Interviewer: What surface of the target does this binder cover?

Designer: The target is pantoate--beta-alanine ligase from Ochrophyta, possibly just one domain of it. The binder lies across a largely hydrophobic helix, the edge of a neighbouring strand and several nearby loops. Structures and outcomes alike are computed rather than measured, with every effect resting on a prediction of the interface.

Interviewer: The target sequence is: MYTPSHRCYVVPEGFEHLAEGKSRPGHFKGVATIVTKLFGIVQPTKAYFGQKDAMQCVLMRRLVEDLNLPPAIVVCDTVREKDGLAMSSRNAYLSQHERSAAPVVYKSLRAAEQAFCNSETSISAAELRKIVRDVLAREELIHTVEYVSVARKDTMEELEDIVQPNEGAVISLAVRLGKVRLIDNVII

The starting binder, a 65-residue minibinder and our initial reference, is: MTREEAKEIVRSLREEFDNILPPEEVDEEEIEEVLNRGADEVPVMIFELDDGSHLLVEIPDPDDN

Predicted complex (target, then binder):
């Protein structure tokens, strides 16, 4: 679809400074442009996306809303292995030893979710991030925690202080387990 | 647009992105599973067309190539 003379792009603002956007410069401009072109060519009535890529889902909603595009965006829940690991083709690159450690990713998010649900009052975003990081730190095979984000559901902007029980959040992460980059999130 | 027309248009994208698989029809009850498994390291989405059919479409990764 890109000819040598291609000049027009869809440039979403505000994604480059967010967690996943920092890790992947130019990615969201590329996705926004390509998906907009596909919407124009195919003209679907609905487009379905998986929640595992939370920022992509926010981008798709903003795209159709801001540009008045016809498709309805439908976000589907993450499907998981029996041990909670989010399904991904990247999982095939994990060694047997790394694969046995991979469930720590979802466990860290579940721990923060449980802390949020068990709180009778508001809980801070910083405390939720700490819970996630502390669980991840117990696993030696996690080489890098690229980010832990506690963010608004509608924008993915980081929450500064309190996560209100009636508003919730998206808790998301990216880590390196061996050479494999894993992403995941939970919605609270 | 018809399902066959949509498939043909998406197939033409192969000239721009050599690694894109042909679009596949997906049963409605399989949508969530198919989205989460993905196709061979390439992100995917599913389009619902005018006739209510569903078409699996790869999202060409701008970071590849």
């Amino acid at each position: 679809m890109y000819t040598p003379s291609h000049r027009c792009y869809v440039v979403p603002e505000g994604f480059e400074h967010l967690a996943e956007g920092k890790s992947r410069p130019g990615h969201f401009k590329g996705v926004a442009t390509i998906v907009t072109k596909l919407f124009g060519i195919v003209q679907p009535t609905k487009a379905y996306f998986g929640q595992k890529d939370a920022m992509q889902c926010v981008l798709m909603r903003r795209l159709v809303e801001d540009l008045n595009l016809p498709p309805a965006i439908v976000v589907c829940d993450t499907v998981r292995e029996k041990d909670g690991l989010a399904m991904s083709s990247r999982n095939a690159y994990l060694s047997q030893h790394e694969r046995s450690a991979a469930p720590v990713v979802y466990k860290s998010l579940r721990a923060a979710e449980q802390a949020f649900c068990n709180s009778e009052t508001s809980i801070s975003a910083a405390e939720l991030r700490k819970i996630v990081r502390d669980v991840l730190a117990r696993e030696e095979l996690i080489h890098t925690v690229e980010y832990v984000s506690v963010a608004r559901k509608d924008t993915m902007e980081e929450l500064e202080d309190i996560v209100q029980p009636n508003e919730g959040a998206v808790i998301s992460l990216a880590v390196r387990l061996g050479k494999v980059r894993l992403i995941d999130n939970v919605i609270i | 647009m018809t399902r066959e027309e949509a498939k043909e248009i998406v197939r033409s994208l192969r000239e721009e992105f050599d690694n894109i698989l042909p679009p596949e029809e997906v049963d409605e009850e399989e949508i969530e599973e198919v989205l989460n498994r993905g196709a061979d390291e390439v992100p995917v989405m599913i389009f619902e067309l005018d006739d209510g059919s569903h078409l699996l479409v790869e999202i060409p990764d701008p970071d590849d190539n």

True or false: with I31->L, the binder no longer binds as well as the reference.

Designer: True, it is predicted to bind far less well. I31, in the binder's second helix, rests against target Y48. With leucine, the complex cannot be modelled reliably. The two side chains are the same size, so the position of the branch may matter.

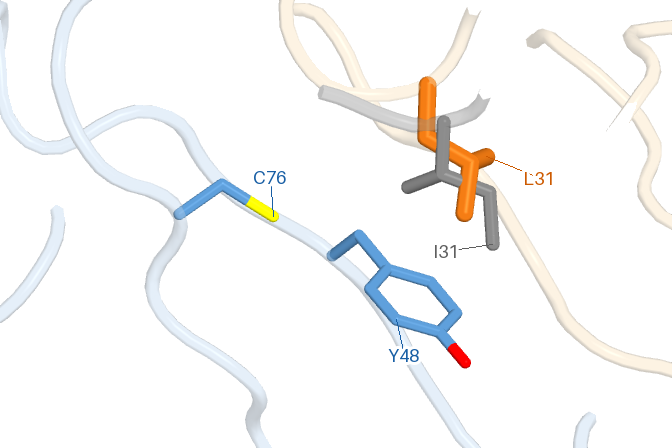
I31->L beside target Y48 and C76, with the old side chain gray, the new one orange and target residues blue. Dashes in these pictures mark polar contacts in a single prediction; only those that persist from model to model count as bonds in the text.

Interviewer: Summarise what E48->T, in the binder's first strand, does to binding.

Designer: Predicted binding is essentially unaltered. Threonine gives up glutamate's side-chain hydrogen bonds to target T45 and Y48 but keeps the backbone pairing with target T45 and K46. That suggests the backbone does the important work here. The reference keeps E48.

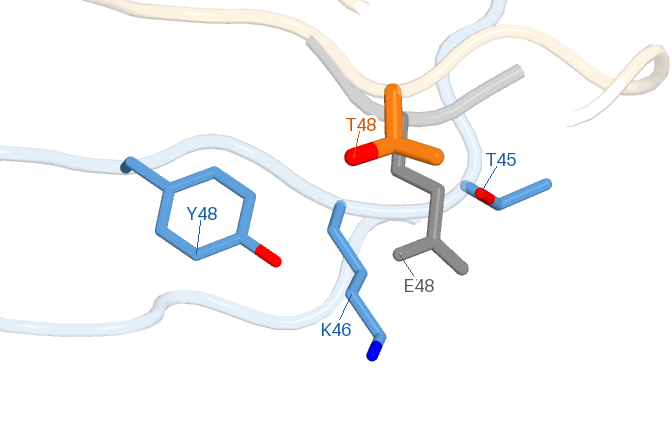
E48->T with target T45, K46 and Y48.

Interviewer: Would the E16->V/I46->E/D63->S variant outperform the reference?

Designer: No, it is expected to underperform badly, and no dependable complex emerges. Binder E16 and D63 only graze the target, whereas I46 pairs its backbone with target Y48 and leans on that residue. A charge there is a plausible culprit, but the changes were made together.

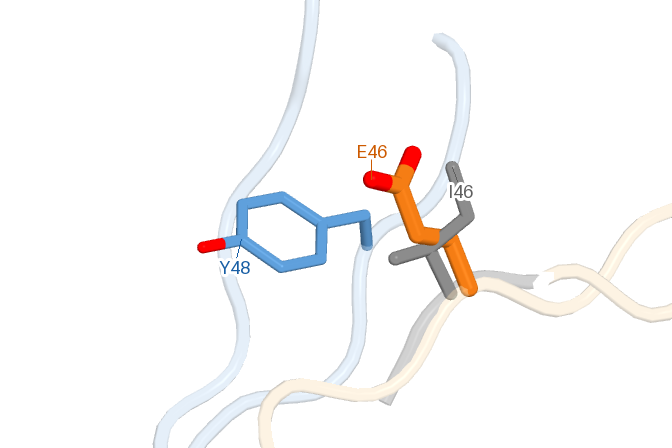
I46->E next to target Y48.

Interviewer: Assess whether L49->K damages binding.

Designer: It does; predicted binding suffers, and the binder's placement becomes uncertain. L49, in the first strand, only brushes target V42, P44 and T45, so those contacts explain little.

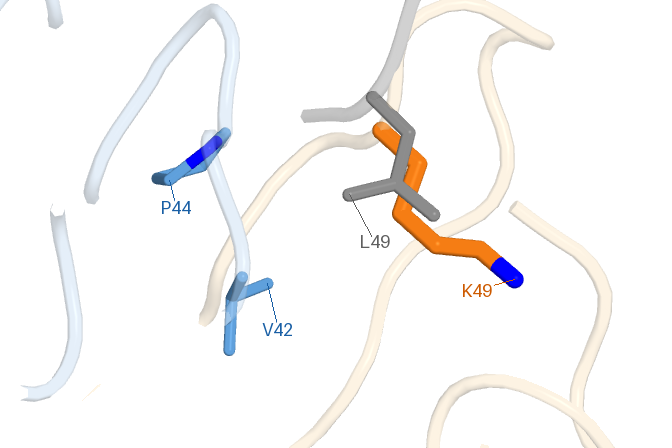
L49->K near target V42 and P44.

Interviewer: Does L13->Y/I31->V/L49->A improve affinity?

Designer: No, predicted affinity drops sharply, again without a trustworthy complex. The variant enlarges binder L13, a first-helix residue with no consistent target contact, while shrinking both L49 and the residue resting on target Y48. The blame cannot be divided among them.

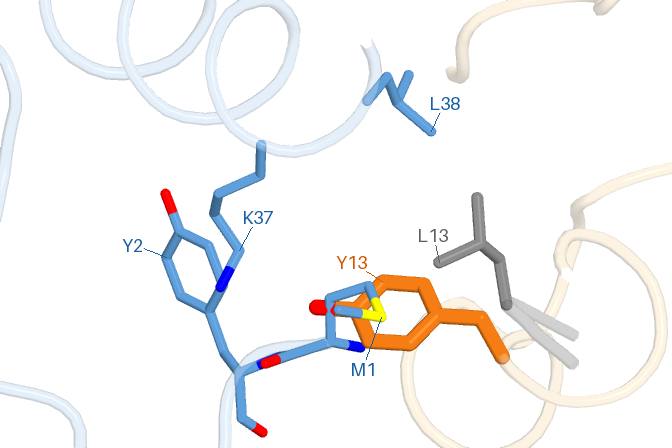
L13->Y, with the variant laid onto the earlier design's pose, near target M1, Y2, K37 and L38.

Interviewer: Is the I9->V variant likely to gain or lose affinity?

Designer: It is predicted to gain. In the binder's first helix, I9 touches target I41, while the smaller valine reaches both I41 and V42. Binder F17 also meets target Y2, and binder D40 meets target I183. Trimming the side chain may let the helix settle more comfortably on this hydrophobic patch. This variant becomes the reference.

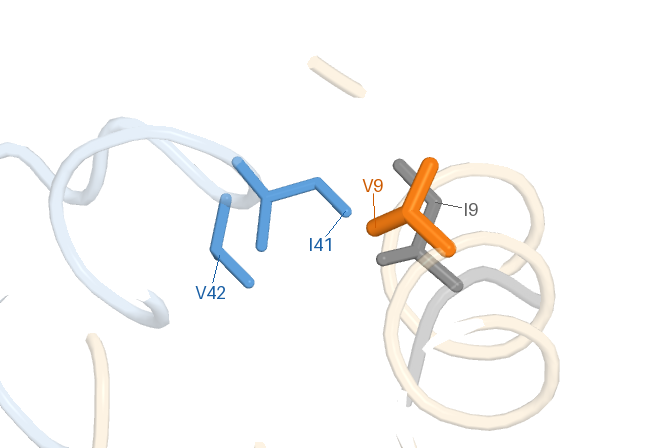
I9->V with target I41 and V42.

Interviewer: True or false: M45->E leaves the binder weaker than that reference.

Designer: True, far weaker in the prediction. M45 extends from the first strand to target V35 and F49, and glutamate retains only the F49 contact. Placing a carboxylate among these nonpolar side chains probably strips away its water without offering a compensating partner.

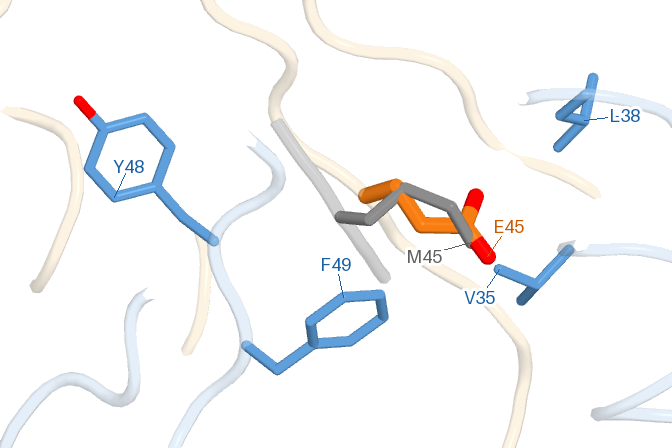
M45->E among target V35, L38, Y48 and F49.

Interviewer: How would you sum up the effect of L49->F?

Designer: Reduced binding, as modelled. Phenylalanine makes firmer contact with target V42 than leucine does, but binder V9 loses V42, and binder L13 loses target L38. The ring may gain its contact at the expense of the first helix.

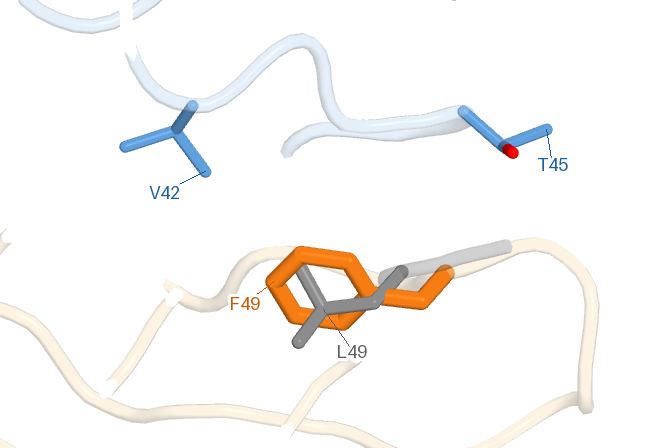
L49->F near target V42 and T45.

Interviewer: True or false: the L49->R variant would outperform the reference.

Designer: False, it is predicted to fall far short. Arginine skims target V42 and T45 just as leucine does, although binder V9 again loses V42. Since lysine and phenylalanine also fare poorly, I infer that leucine's size and nonpolar character help hold the binder in shape.

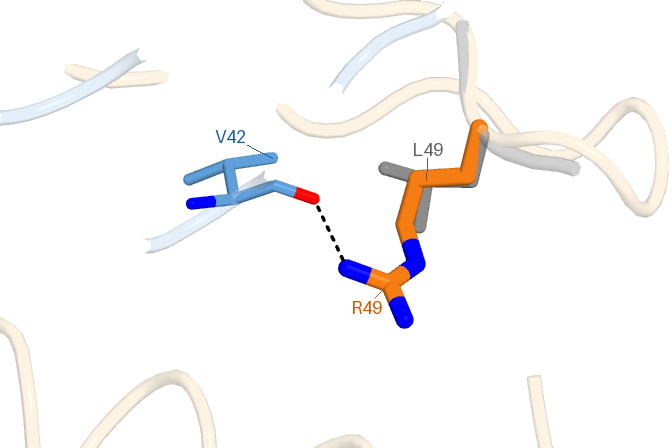
L49->R beside target V42.

Interviewer: Does H54->Y/D63->S/D64->L harm binding?

Designer: It doesn't; predicted binding improves. In the binder's second strand, tyrosine keeps histidine's contact with target Y48. In the tail, S63 lightly meets target P25 and G26, and L64 lies against target Y2, Y9, K29 and G30, where aspartate only grazed target M1. Binder G38 also gains backbone hydrogen bonds to target S88 and S89. An uncharged tail may sit more easily on this surface, but no single change can take the credit. All three enter the reference.

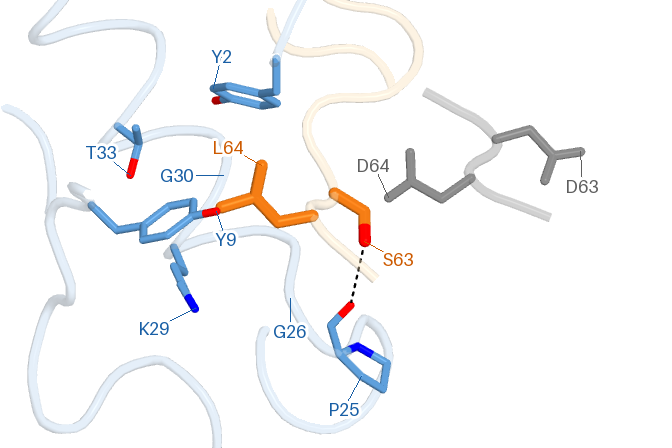
D64->L and D63->S, with the old binder laid onto the new pose, near target Y2, Y9, P25, G26, K29 and G30.

Interviewer: Can you tell me whether L64->A improves affinity?

Designer: No, computed affinity is about steady. Alanine keeps target Y9 and K29 but lets go of Y2 and G30. Leucine's extra reach therefore seems dispensable, so the previous gain may owe more to removing aspartate or to the accompanying changes. The reference retains L64.

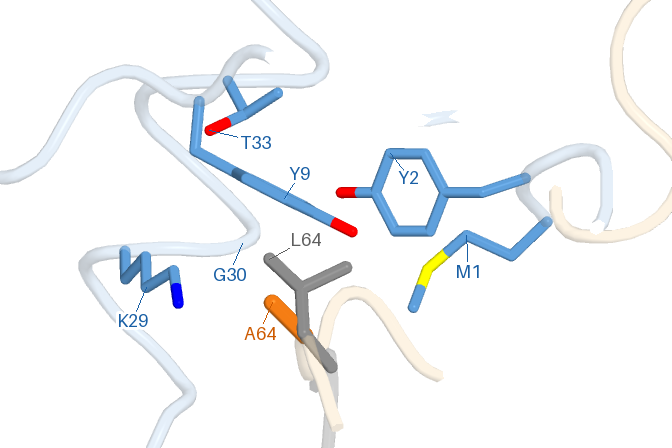
L64->A with target Y2, Y9, K29 and G30.

Interviewer: Should we expect a gain or a loss from F47->Y?

Designer: A large predicted loss. From the first strand, either ring sits among target L38, F39, V42, P44 and A47. Tyrosine adds only a hydroxyl, which probably has neither room nor a partner in this hydrophobic pocket. Farther away, binder G38 loses its hydrogen bonds to target S88 and S89, hinting at a shift in seating.

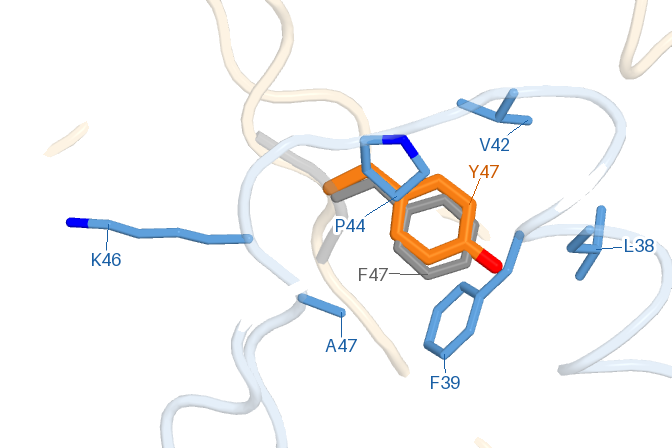
F47->Y among target L38, F39, V42, P44 and A47.

Interviewer: True or false: with F17->H, the binder no longer matches the reference.

Designer: False; it is predicted to bind better. This residue, in the loop after the first helix, trades target K37 for target Y2. Meanwhile, binder L13 picks up target K37, binder I20 meets target I34, and binder L35 meets target G50. The smaller, more polar ring may let its neighbours draw closer. H17 is carried forward.

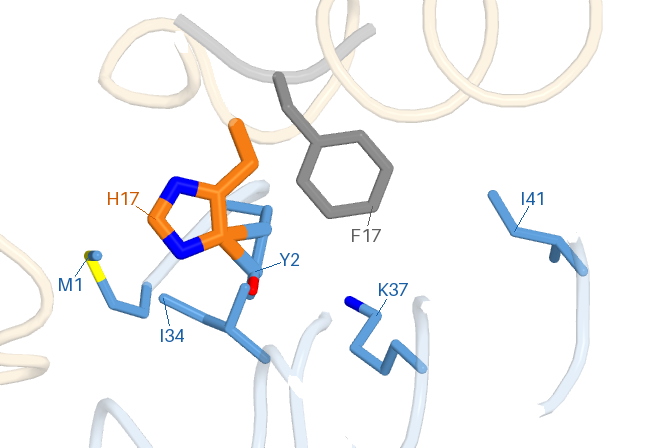
F17->H near target Y2, I34 and K37.

Interviewer: Summarise the consequence of L13->I/E16->F/E41->H.

Designer: Binding is predicted to weaken. In the first helix, I13 keeps leucine's contacts with target K37, L38 and I41, and F16 rests on target T3, which glutamate only brushed. Loop residue E41 had a salt bridge to target R90 and a backbone hydrogen bond to target R24. Histidine hydrogen-bonds to R90 and touches R24. Losing the charge pair could be costly, though this variant doesn't isolate it.

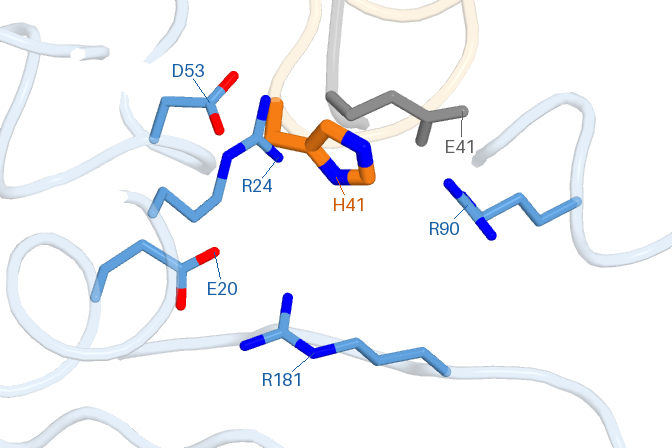
E41->H with target R24, D53, R90 and R181.

Interviewer: Would the N19->F variant beat the reference?

Designer: No, it is expected to underperform. Loop residue N19 has no stable target contact, while phenylalanine reaches target M1, Y2 and I34. However, binder G38 loses its hydrogen bond to target S88. The new contacts don't explain the decline; perhaps asparagine suits the loop's shape better.

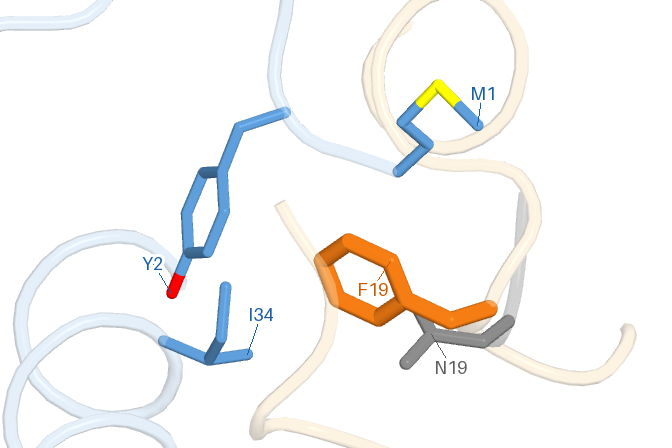
N19->F beside target M1, Y2 and I34.

Interviewer: Assess whether P43->I is damaging.

Designer: It is; modelled binding suffers. Both residues touch target H27 and V31 from the loop before the first strand. But binder D40 swaps its salt bridge from target K52 to R90 and loses its hydrogen bond to target S88. Proline's rigidity probably helps position that loop.

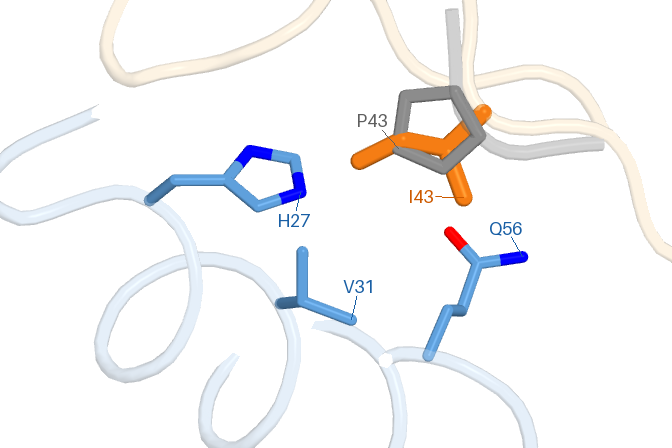
P43->I with target H27, V31 and Q56.

Interviewer: Does affinity improve with I20->N/E41->D/L49->M?

Designer: No, predicted affinity falls. Binder N20 loses isoleucine's hydrophobic contact with target I34. D41 preserves the links to target R24 and R90, and M49 presses against target V42 and P44. Binder L13 and H17 also lose contacts, so the first helix and its loop may shift, but the responsible change is unclear.

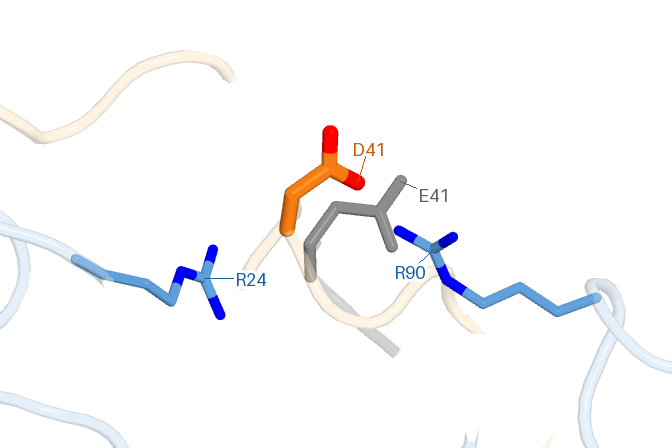
E41->D with target R24 and R90.

Interviewer: Which design comes out best overall?

Designer: The one carrying I9->V/F17->H/H54->Y/D63->S/D64->L. It is predicted to bind far better than the start, with a confidently modelled interface.

Its sequence is: MTREEAKEVVRSLREEHDNILPPEEVDEEEIEEVLNRGADEVPVMIFELDDGSYLLVEIPDPSLN

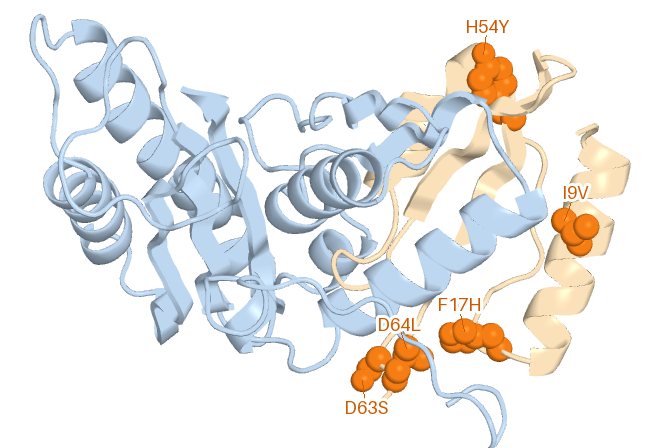
The final complex, with the target pale blue, the binder pale orange and side chains that differ from the start as orange spheres.

Interviewer: So what does this target want from a binder?

Designer: The predictions favor a strand at binder positions 46 to 48 that pairs with the target's strand edge, surrounded by closely fitted nonpolar side chains. That means phenylalanine at 47 for the pocket around target L38 and F39, methionine at 45 against target V35 and F49, and isoleucines at 31 and 46 against target Y48. They prefer valine at 9, histidine at 17, leucine at 49 and proline at 43.

The favored design also has acids at binder positions 40 and 41 facing target K52 and R90, and tyrosine at 54 together with uncharged residues at 63 and 64. Threonine is tolerated at 48, and alanine at 64.

The predictions argue against charge at 45 or 49, a hydroxyl at 47 and leucine at 31. They also argue against adding an aromatic ring at 19 or 49, where extra contact comes with weaker predicted binding.